# Minibinder variants against a molybdopterin synthase sulfur carrier

The target was the sulfur carrier subunit of molybdopterin synthase from Verrucomicrobiales. Its binding site combined hydrophobic strand residues with surrounding loops and part of a helix.

Target sequence: MPALQAFHDSQRPLASIFQVKITVQLLGQARQLSPTERVILHVEEGASVDELVPHLLTGAPDSLHLILSERSNEVQQLRRSVMAIRNNETIEPSARDLLKDGDEVSLLPPMSGG

Starting design, a 72-residue minibinder: GPMIPTKEDQEVAAKLAVQELKKGKLLEWFENLGRGGEEAVMVFLAVNKANVSPEDFARIMEVYEEFVRRQQ

The two are predicted to dock like this:
């Protein structure tokens, strides 16, 4: 009675969603407010920069939340005054399917003179 | 305490400002900065004045003037 295990596979959830490794480099004031300059995130394939924000800020100090994030229609996203940078070019923070495994994204908040 | 940008951060911001200018997206960037008030815009201009060529800065100023006109 071998080999009938195949039918149980139809019961499995779609838990095989692939994750990618994204390194976030914090620049400017974000570097000063964060315990680390570099944060490694594992997120679902196709994630936008906006979708990195909740992962990035989990457990982060309130000051880092304030400088990097905002809410739009009750959804946390990257503050639009923050430059998101990939490969030395700005990247649209809402655009999905641009980030690839091993990518580095830099975040540069606006500068202030105090 | 005050936020003190490093020279390296200023140079990154200025390089990206010139890229946004060449892509025709710098006006949108001024609008994003201006949502939080004038300070971020004025600091952005000062950083660019100090770090880009006078020719590029003149072009940046033209976009800033258009941004100001749209506020009226």
């Amino acid at each position: 009675m071998p080999a009938l295990q195949a039918f149980h596979d139809s019961q499995r959830p779609l838990a095989s969603i692939f994750q990618v490794k994204i390194t976030v480099q914090l620049l400017g004031q974000a570097r000063q407010l964060s315990p680390t300059e570099r944060v490694i995130l594992h997120v679902e394939e196709g994630a936008s920069v906006d979708e990195l924000v909740p992962h990035l800020l989990t457990g982060a100090p309130d000051s880092l939340h304030l400088i990097l994030s905002e809410r739009s229609n009750e959804v946390q996203q990257l503050r639009r005054s923050v430059m998101a940078i990939r490969n030395n070019e700005t990247i649209e923070p809402s655009a999905r399917d641009l980030l690839k495994d091993g990518d580095e994204v830099s975040l540069l908040p606006p500068m202030s003179g105090g | 305490g005050p936020m003190i940008p490093t020279k390296e951060d200023q140079e990154v911001a200025a390089k990206l400002a010139v890229q946004e200018l060449k892509k025709g997206k710098l006006l949108e960037w001024f609008e994003n900065l201006g949502r939080g008030g004038e300070e971020a815009v004025m600091v952005f201009l000062a950083v660019n004045k100090a770090n880009v060529s006078p020719e590029d800065f003149a072009r940046i100023m033209e976009v800033y003037e258009e941004f100001v006109r749209r506020q009226q």

The binder's N-terminal loop and first helix met target Gly28 to Gln32, Leu108 and Met83 to Thr90. Its second helix lay against target Arg80 to Met83, and its third against target Met111 and Ser112. Nothing was tested at the bench; all structures and effects on binding were model predictions. Each mutant was built from, and compared with, the best binder so far, called the working design.

## Asn32Phe

Asn32Phe ranked far lower than the starting design. Asn32, in binder helix 2, had rested against target Arg80, and the mutant could not be placed reliably on the target. A rigid aromatic ring may have fitted poorly where a small polar amide had been.

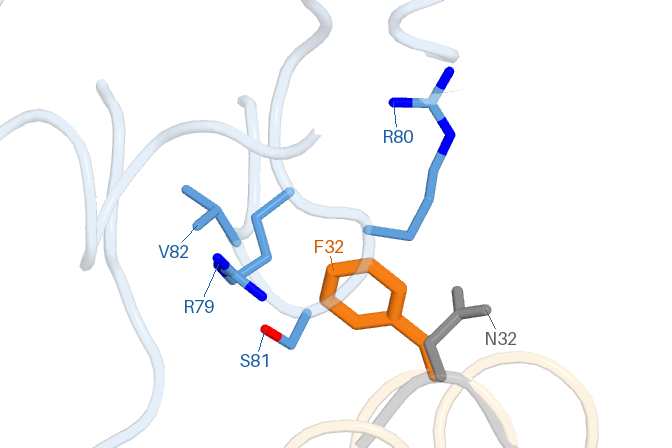
Asn32Phe overlaid on the earlier pose, with the old side chain gray, the new one orange and target Arg79 to Val82 blue. Throughout, dashed lines are the polar contacts of just the one model drawn; the text follows the consensus of the predictions, so the two can differ.

## Lys25Arg and Glu39Tyr

Together, Lys25Arg and Glu39Tyr were predicted to impair binding severely. Binder Lys25 in helix 2 had only grazed target Glu92, as binder Glu39 in helix 3 had the target's tail, Ser112 to Gly114. No dependable complex emerged, and such light contacts did not explain the drop.

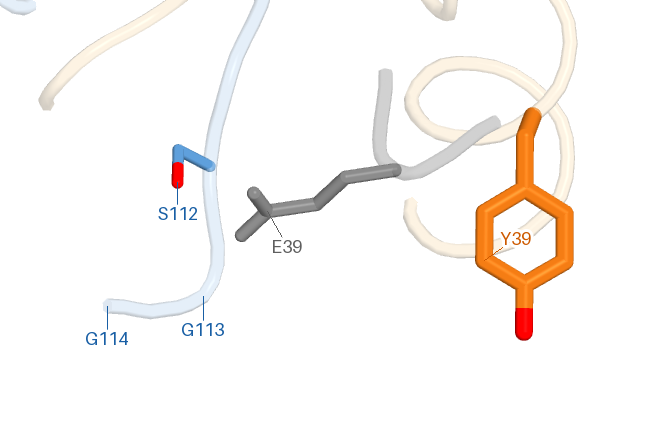
Glu39Tyr overlaid on the earlier pose beside target Ser112, Gly113 and Gly114.

## Ala40Ile

The Ala40Ile mutant was predicted to bind far more weakly. Ala40, in binder helix 3, had just reached target Pro110 and Met111. The mutant's position was uncertain, but branched isoleucine plausibly needed more room than this spot offered.

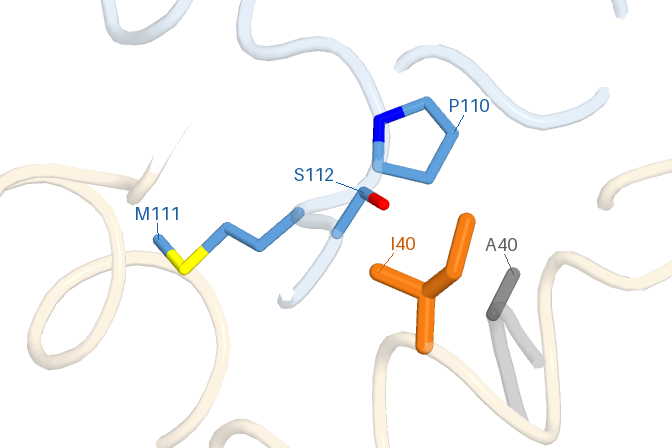
Ala40Ile superimposed on the earlier pose near target Pro110, Met111 and Ser112.

## Ala13Phe and Asn32His

Pairing Ala13Phe with Asn32His was predicted to be very harmful. Binder Ala13 in helix 1 had lightly touched target Met83, Leu108 and Met111, while binder Asn32 had met target Arg80. Both positions received rings, and either could have been responsible for the loss of a well-defined complex.

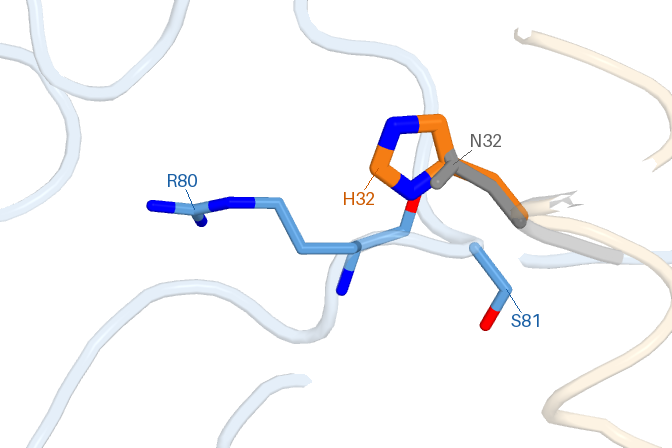
Asn32His overlaid on the earlier pose beside target Arg80 and Ser81.

## Asn32Tyr

Asn32Tyr was predicted to diminish binding sharply. The asparagine's contact with target Arg80 gave way to an unresolved interface. Tyrosine's hydroxyl did not rescue the ring, suggesting that bulk mattered more here than polarity.

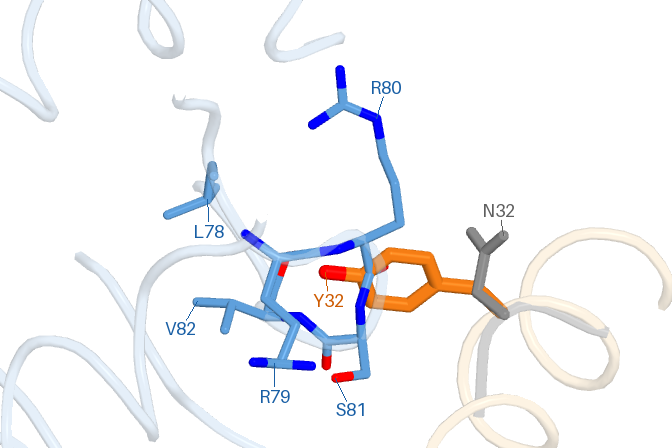
Asn32Tyr set on the earlier pose along target Leu78 to Val82.

## Met3His and Asp9Trp

The mutant carrying Met3His and Asp9Trp ranked much lower. Met3, in the binder's opening loop, had leaned on target Gln29. Binder Asp9 in helix 1 had formed a salt bridge with target Arg31, hydrogen-bonded to the target's Gly28 backbone and touched its Leu108. Tryptophan cannot replace that carboxylate chemistry, a possible reason no credible complex appeared, although neither substitution was isolated.

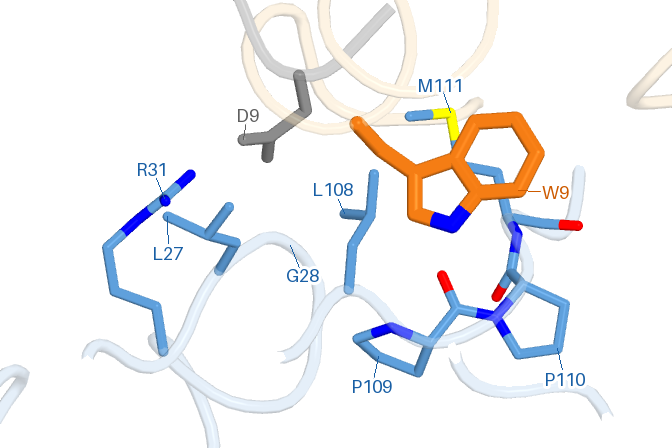
Asp9Trp overlaid on the earlier pose near target Gly28, Arg31 and Leu108.

## Arg35Glu

Arg35Glu was predicted to be strongly harmful. Arg35, in binder helix 2, had made a salt bridge with target Glu70. Reversing the charge probably turned attraction into repulsion, though the mutant's placement was too uncertain to show this.

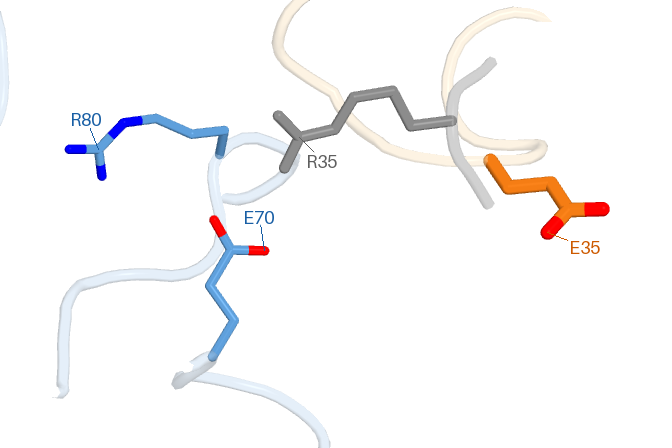
Arg35Glu superimposed on the earlier pose with target Glu70 and Arg80.

## Ala13Met and Glu28Trp

With Ala13Met and Glu28Trp, the design was predicted to bind much more weakly. Binder Ala13 had bordered the target's hydrophobic patch, and binder Glu28 in helix 2 had sat near the like charge of target Glu92. Any relief of repulsion was apparently outweighed, but without a trustworthy structure or single mutants the cause stayed open.

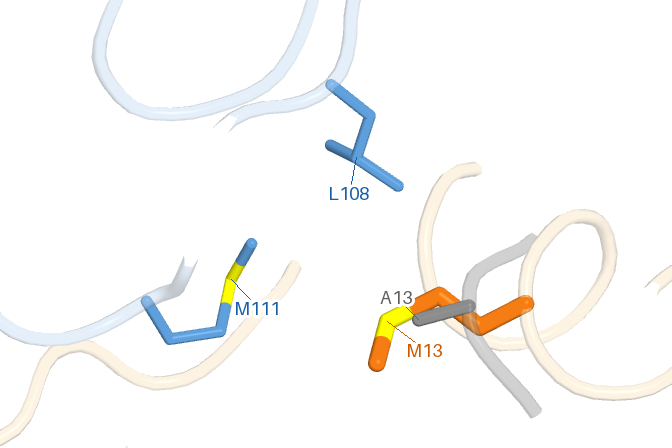
Ala13Met beside target Leu108 and Met111.

## Met3Asn and Glu28Arg

Met3Asn with Glu28Arg was predicted to be harmless, ranking about level, and was not carried forward. Binder Asn3 hydrogen-bonded to target Gln29 where methionine had packed. Binder Arg28 removed the like-charge pairing with target Glu92 but found no lasting partner. Both positions seemed to allow some variation, unless opposing effects cancelled.

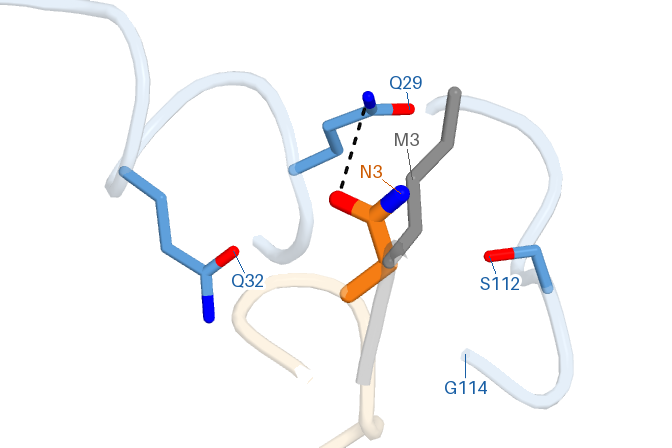
Met3Asn with target Gln29, Gln32, Ser112 and Gly114.

## Asp9Val and Trp29Tyr

Combining Asp9Val and Trp29Tyr was predicted to impair binding greatly. Valine could not reproduce the aspartate's polar bonds to target Gly28 and Arg31. In binder helix 2, tyrosine offered less surface than the tryptophan that had covered target Ser81, Val82 and Met83. Either loss might explain why the model found no convincing arrangement.

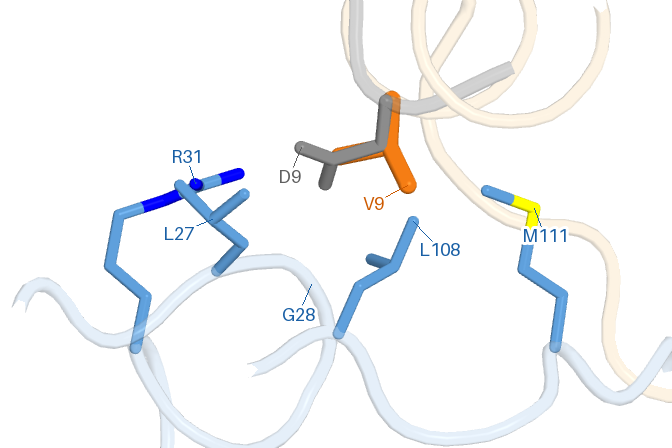
Asp9Val set on the earlier pose near target Gly28, Arg31 and Leu108.

## Gln10Phe

Gln10Phe ranked far lower than the working design. Gln10, in binder helix 1, had only brushed target Met111. The mutant yielded no reliable interface, so the contacts left the result unexplained.

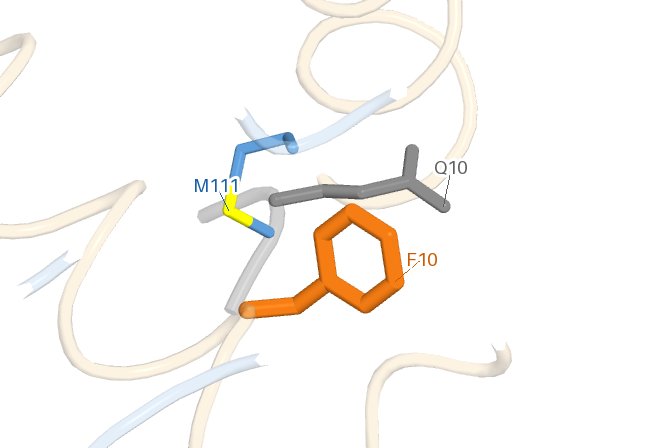
Gln10Phe next to target Met111.

## Met3Tyr and Gly36Glu

Met3Tyr with Gly36Glu was predicted to boost binding greatly, and this mutant became the working design. Where methionine had met target Gln29, binder Tyr3 spread across target Gly28, Gln29, Gln32 and Met111. Gly36 in binder helix 2 had lacked a steady partner, whereas glutamate lay against target Arg79 and Ser81, forming a salt bridge with the first and a hydrogen bond with the second.

Elsewhere, binder Val12 gained contact with target Leu108, and binder Lys23 hydrogen-bonded to the backbone of target Thr90. Both the broader packing and the new charge pair may have contributed.

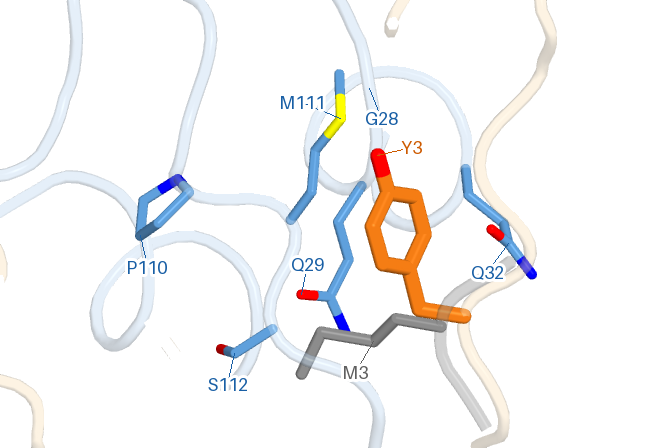
Met3Tyr among target Gly28, Gln29, Gln32 and Met111.

## Asn32Gln and Glu36Leu

The Asn32Gln and Glu36Leu mutant ranked lower than the new working design. Binder Gln32 still touched target Arg80 but lacked the hydrogen bond that asparagine had made to its backbone. Binder Leu36 met target Ser81 and Pro110, giving up the salt bridge and hydrogen bond, and binder Val12 lost target Leu108. Nonpolar contact apparently did not repay the polar bonds lost across the two positions.

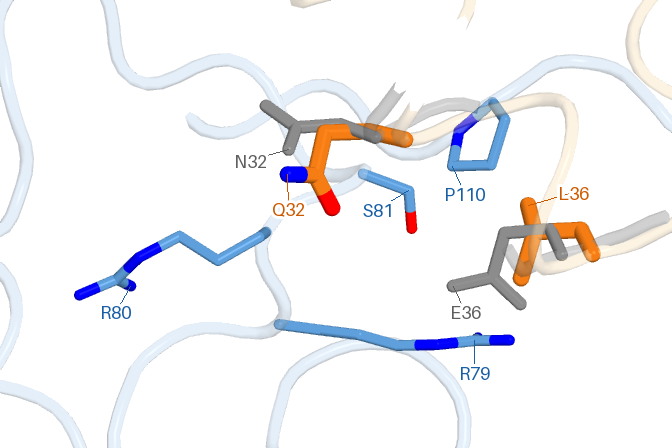
Glu36Leu and Asn32Gln with target Arg79, Arg80, Ser81 and Pro110.

## Val43Asn

Val43Asn was predicted to leave binding about unchanged and was not kept. Valine, in binder helix 3, had contacted target Met111 and Ser112, while asparagine retained only the serine. This particular contact with the methionine therefore seemed dispensable.

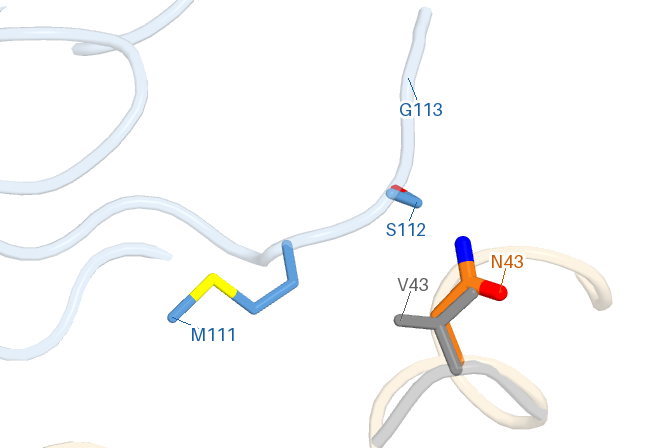
Val43Asn beside target Met111, Ser112 and Gly113.

## Ala13Leu

Ala13Leu ranked about the same, so alanine stayed. Leucine settled against target Met83, Leu108 and Met111, which alanine had scarcely reached, but binder Val12 lost its contact with target Leu108. Gain and loss may have offset each other. The position could accept a larger residue in this design, so size alone was a doubtful explanation for the earlier pairs involving it.

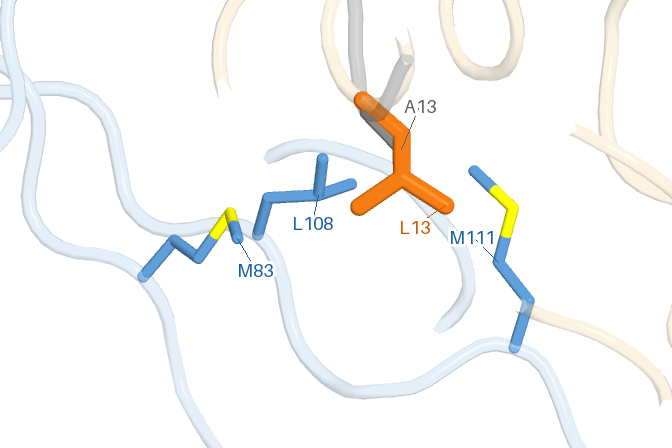
Ala13Leu among target Met83, Leu108 and Met111.

## Ala40Arg

Ala40Arg was predicted to diminish binding drastically. In the working design, binder Ala40 had skimmed target Ser112, and with arginine the model could not settle on a complex. Since hydrophobic isoleucine and charged arginine both fared badly, limited space was the simplest inference.

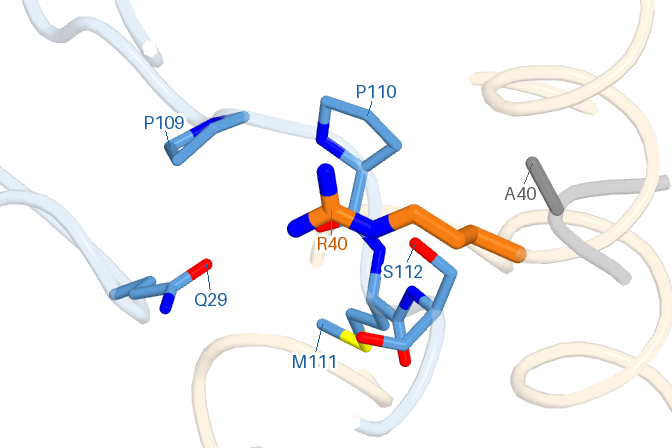
Ala40Arg overlaid on the earlier pose near target Gln29 and Pro109 to Ser112.

## Glu36Arg

The Glu36Arg mutant was predicted to bind more weakly. Arginine kept a hydrogen bond to target Ser81, added one to the backbone of target Ile67 and reached target Pro110 and Gly114. However, it replaced the salt bridge to target Arg79 with two neighbouring positive charges. Matching the charge appeared to matter more than adding contacts.

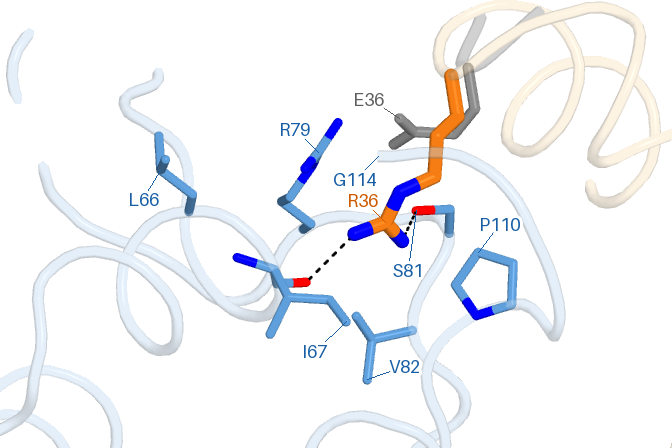
Glu36Arg with target Ile67, Arg79, Ser81, Pro110 and Gly114.

## Leu16Phe

Leu16Phe was predicted to improve binding and was carried into the working design. Like leucine, this phenylalanine in binder helix 1 lay on target Met83, Ile85 and Thr90, but its broad ring may have covered that largely nonpolar surface better.

Binder Glu8 and Val12 gained contact with target Leu27, and binder Ala13 with target Met83. Meanwhile, binder Gln10 lost target Met111, binder Asn32 lost its hydrogen bond to the target's Arg80 backbone, and binder Glu36 stopped packing against target Arg79 while keeping the salt bridge. Some of the benefit may have come from this wider adjustment.

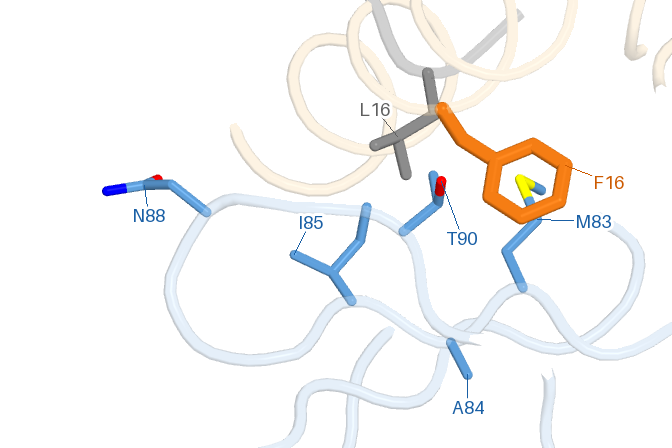
Leu16Phe beside target Met83, Ile85, Asn88 and Thr90.

## Glu20Gly and Glu36Asp

Glu20Gly with Glu36Asp was predicted to be harmless but brought no gain, and the working design stood. In binder helix 1, glycine gave up the hydrogen bond and packing with target Thr90. Binder Asp36 packed less than glutamate but preserved the salt bridge to target Arg79 and hydrogen bond to target Ser81, suggesting that either acid could serve. Binder Lys25 also lost its salt bridge to target Glu92.

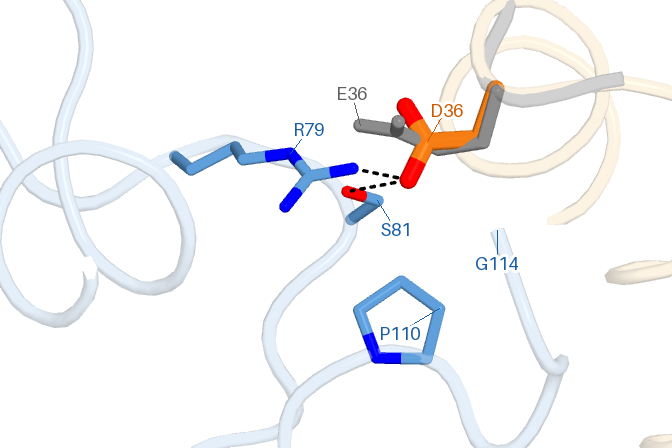
Glu36Asp with target Arg79, Ser81, Pro110 and Gly114.

## The final design

The best design overall carried Met3Tyr, Leu16Phe and Gly36Glu. It ranked far higher than the start, and its interface was predicted with confidence.

Final sequence: GPYIPTKEDQEVAAKFAVQELKKGKLLEWFENLGREGEEAVMVFLAVNKANVSPEDFARIMEVYEEFVRRQQ

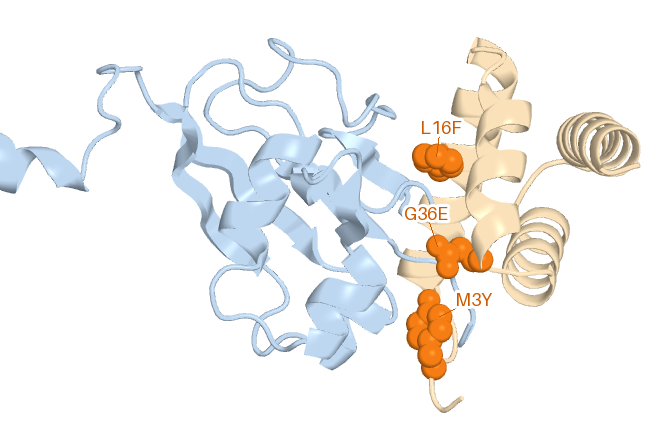
The final complex, with the target pale blue, the binder pale orange and the Met3Tyr, Leu16Phe and Gly36Glu side chains as orange spheres.

## What this target wants from a binder

The predictions favored hydrophobic cover over the target's Met83, Ile85, Pro110 and Met111. Binder Phe16, Trp29, Leu33 and Tyr3 supplied much of it. Phenylalanine outranked leucine at position 16 on its own, whereas Tyr3 was tried only together with Glu36.

Around that patch, the predictions favored acids facing the target's arginines: glutamate or aspartate at binder position 36 for target Arg79, and binder Asp9 for target Arg31. The case for binder Asp9 and Trp29 was less direct, as both were changed only in double mutants. Binder positions 13, 20, 28 and 43 each tolerated a replacement, alone or in a pair.

The predictions argued against aromatic rings at binder positions 10 and 32, bulky replacements for Ala40, and arginine at 36. They also disfavored glutamate at binder position 35, although the arginine's original salt bridge was absent from the final interface. Light contact did not guarantee room for a larger side chain, and extra contacts did not make up for a mismatched charge.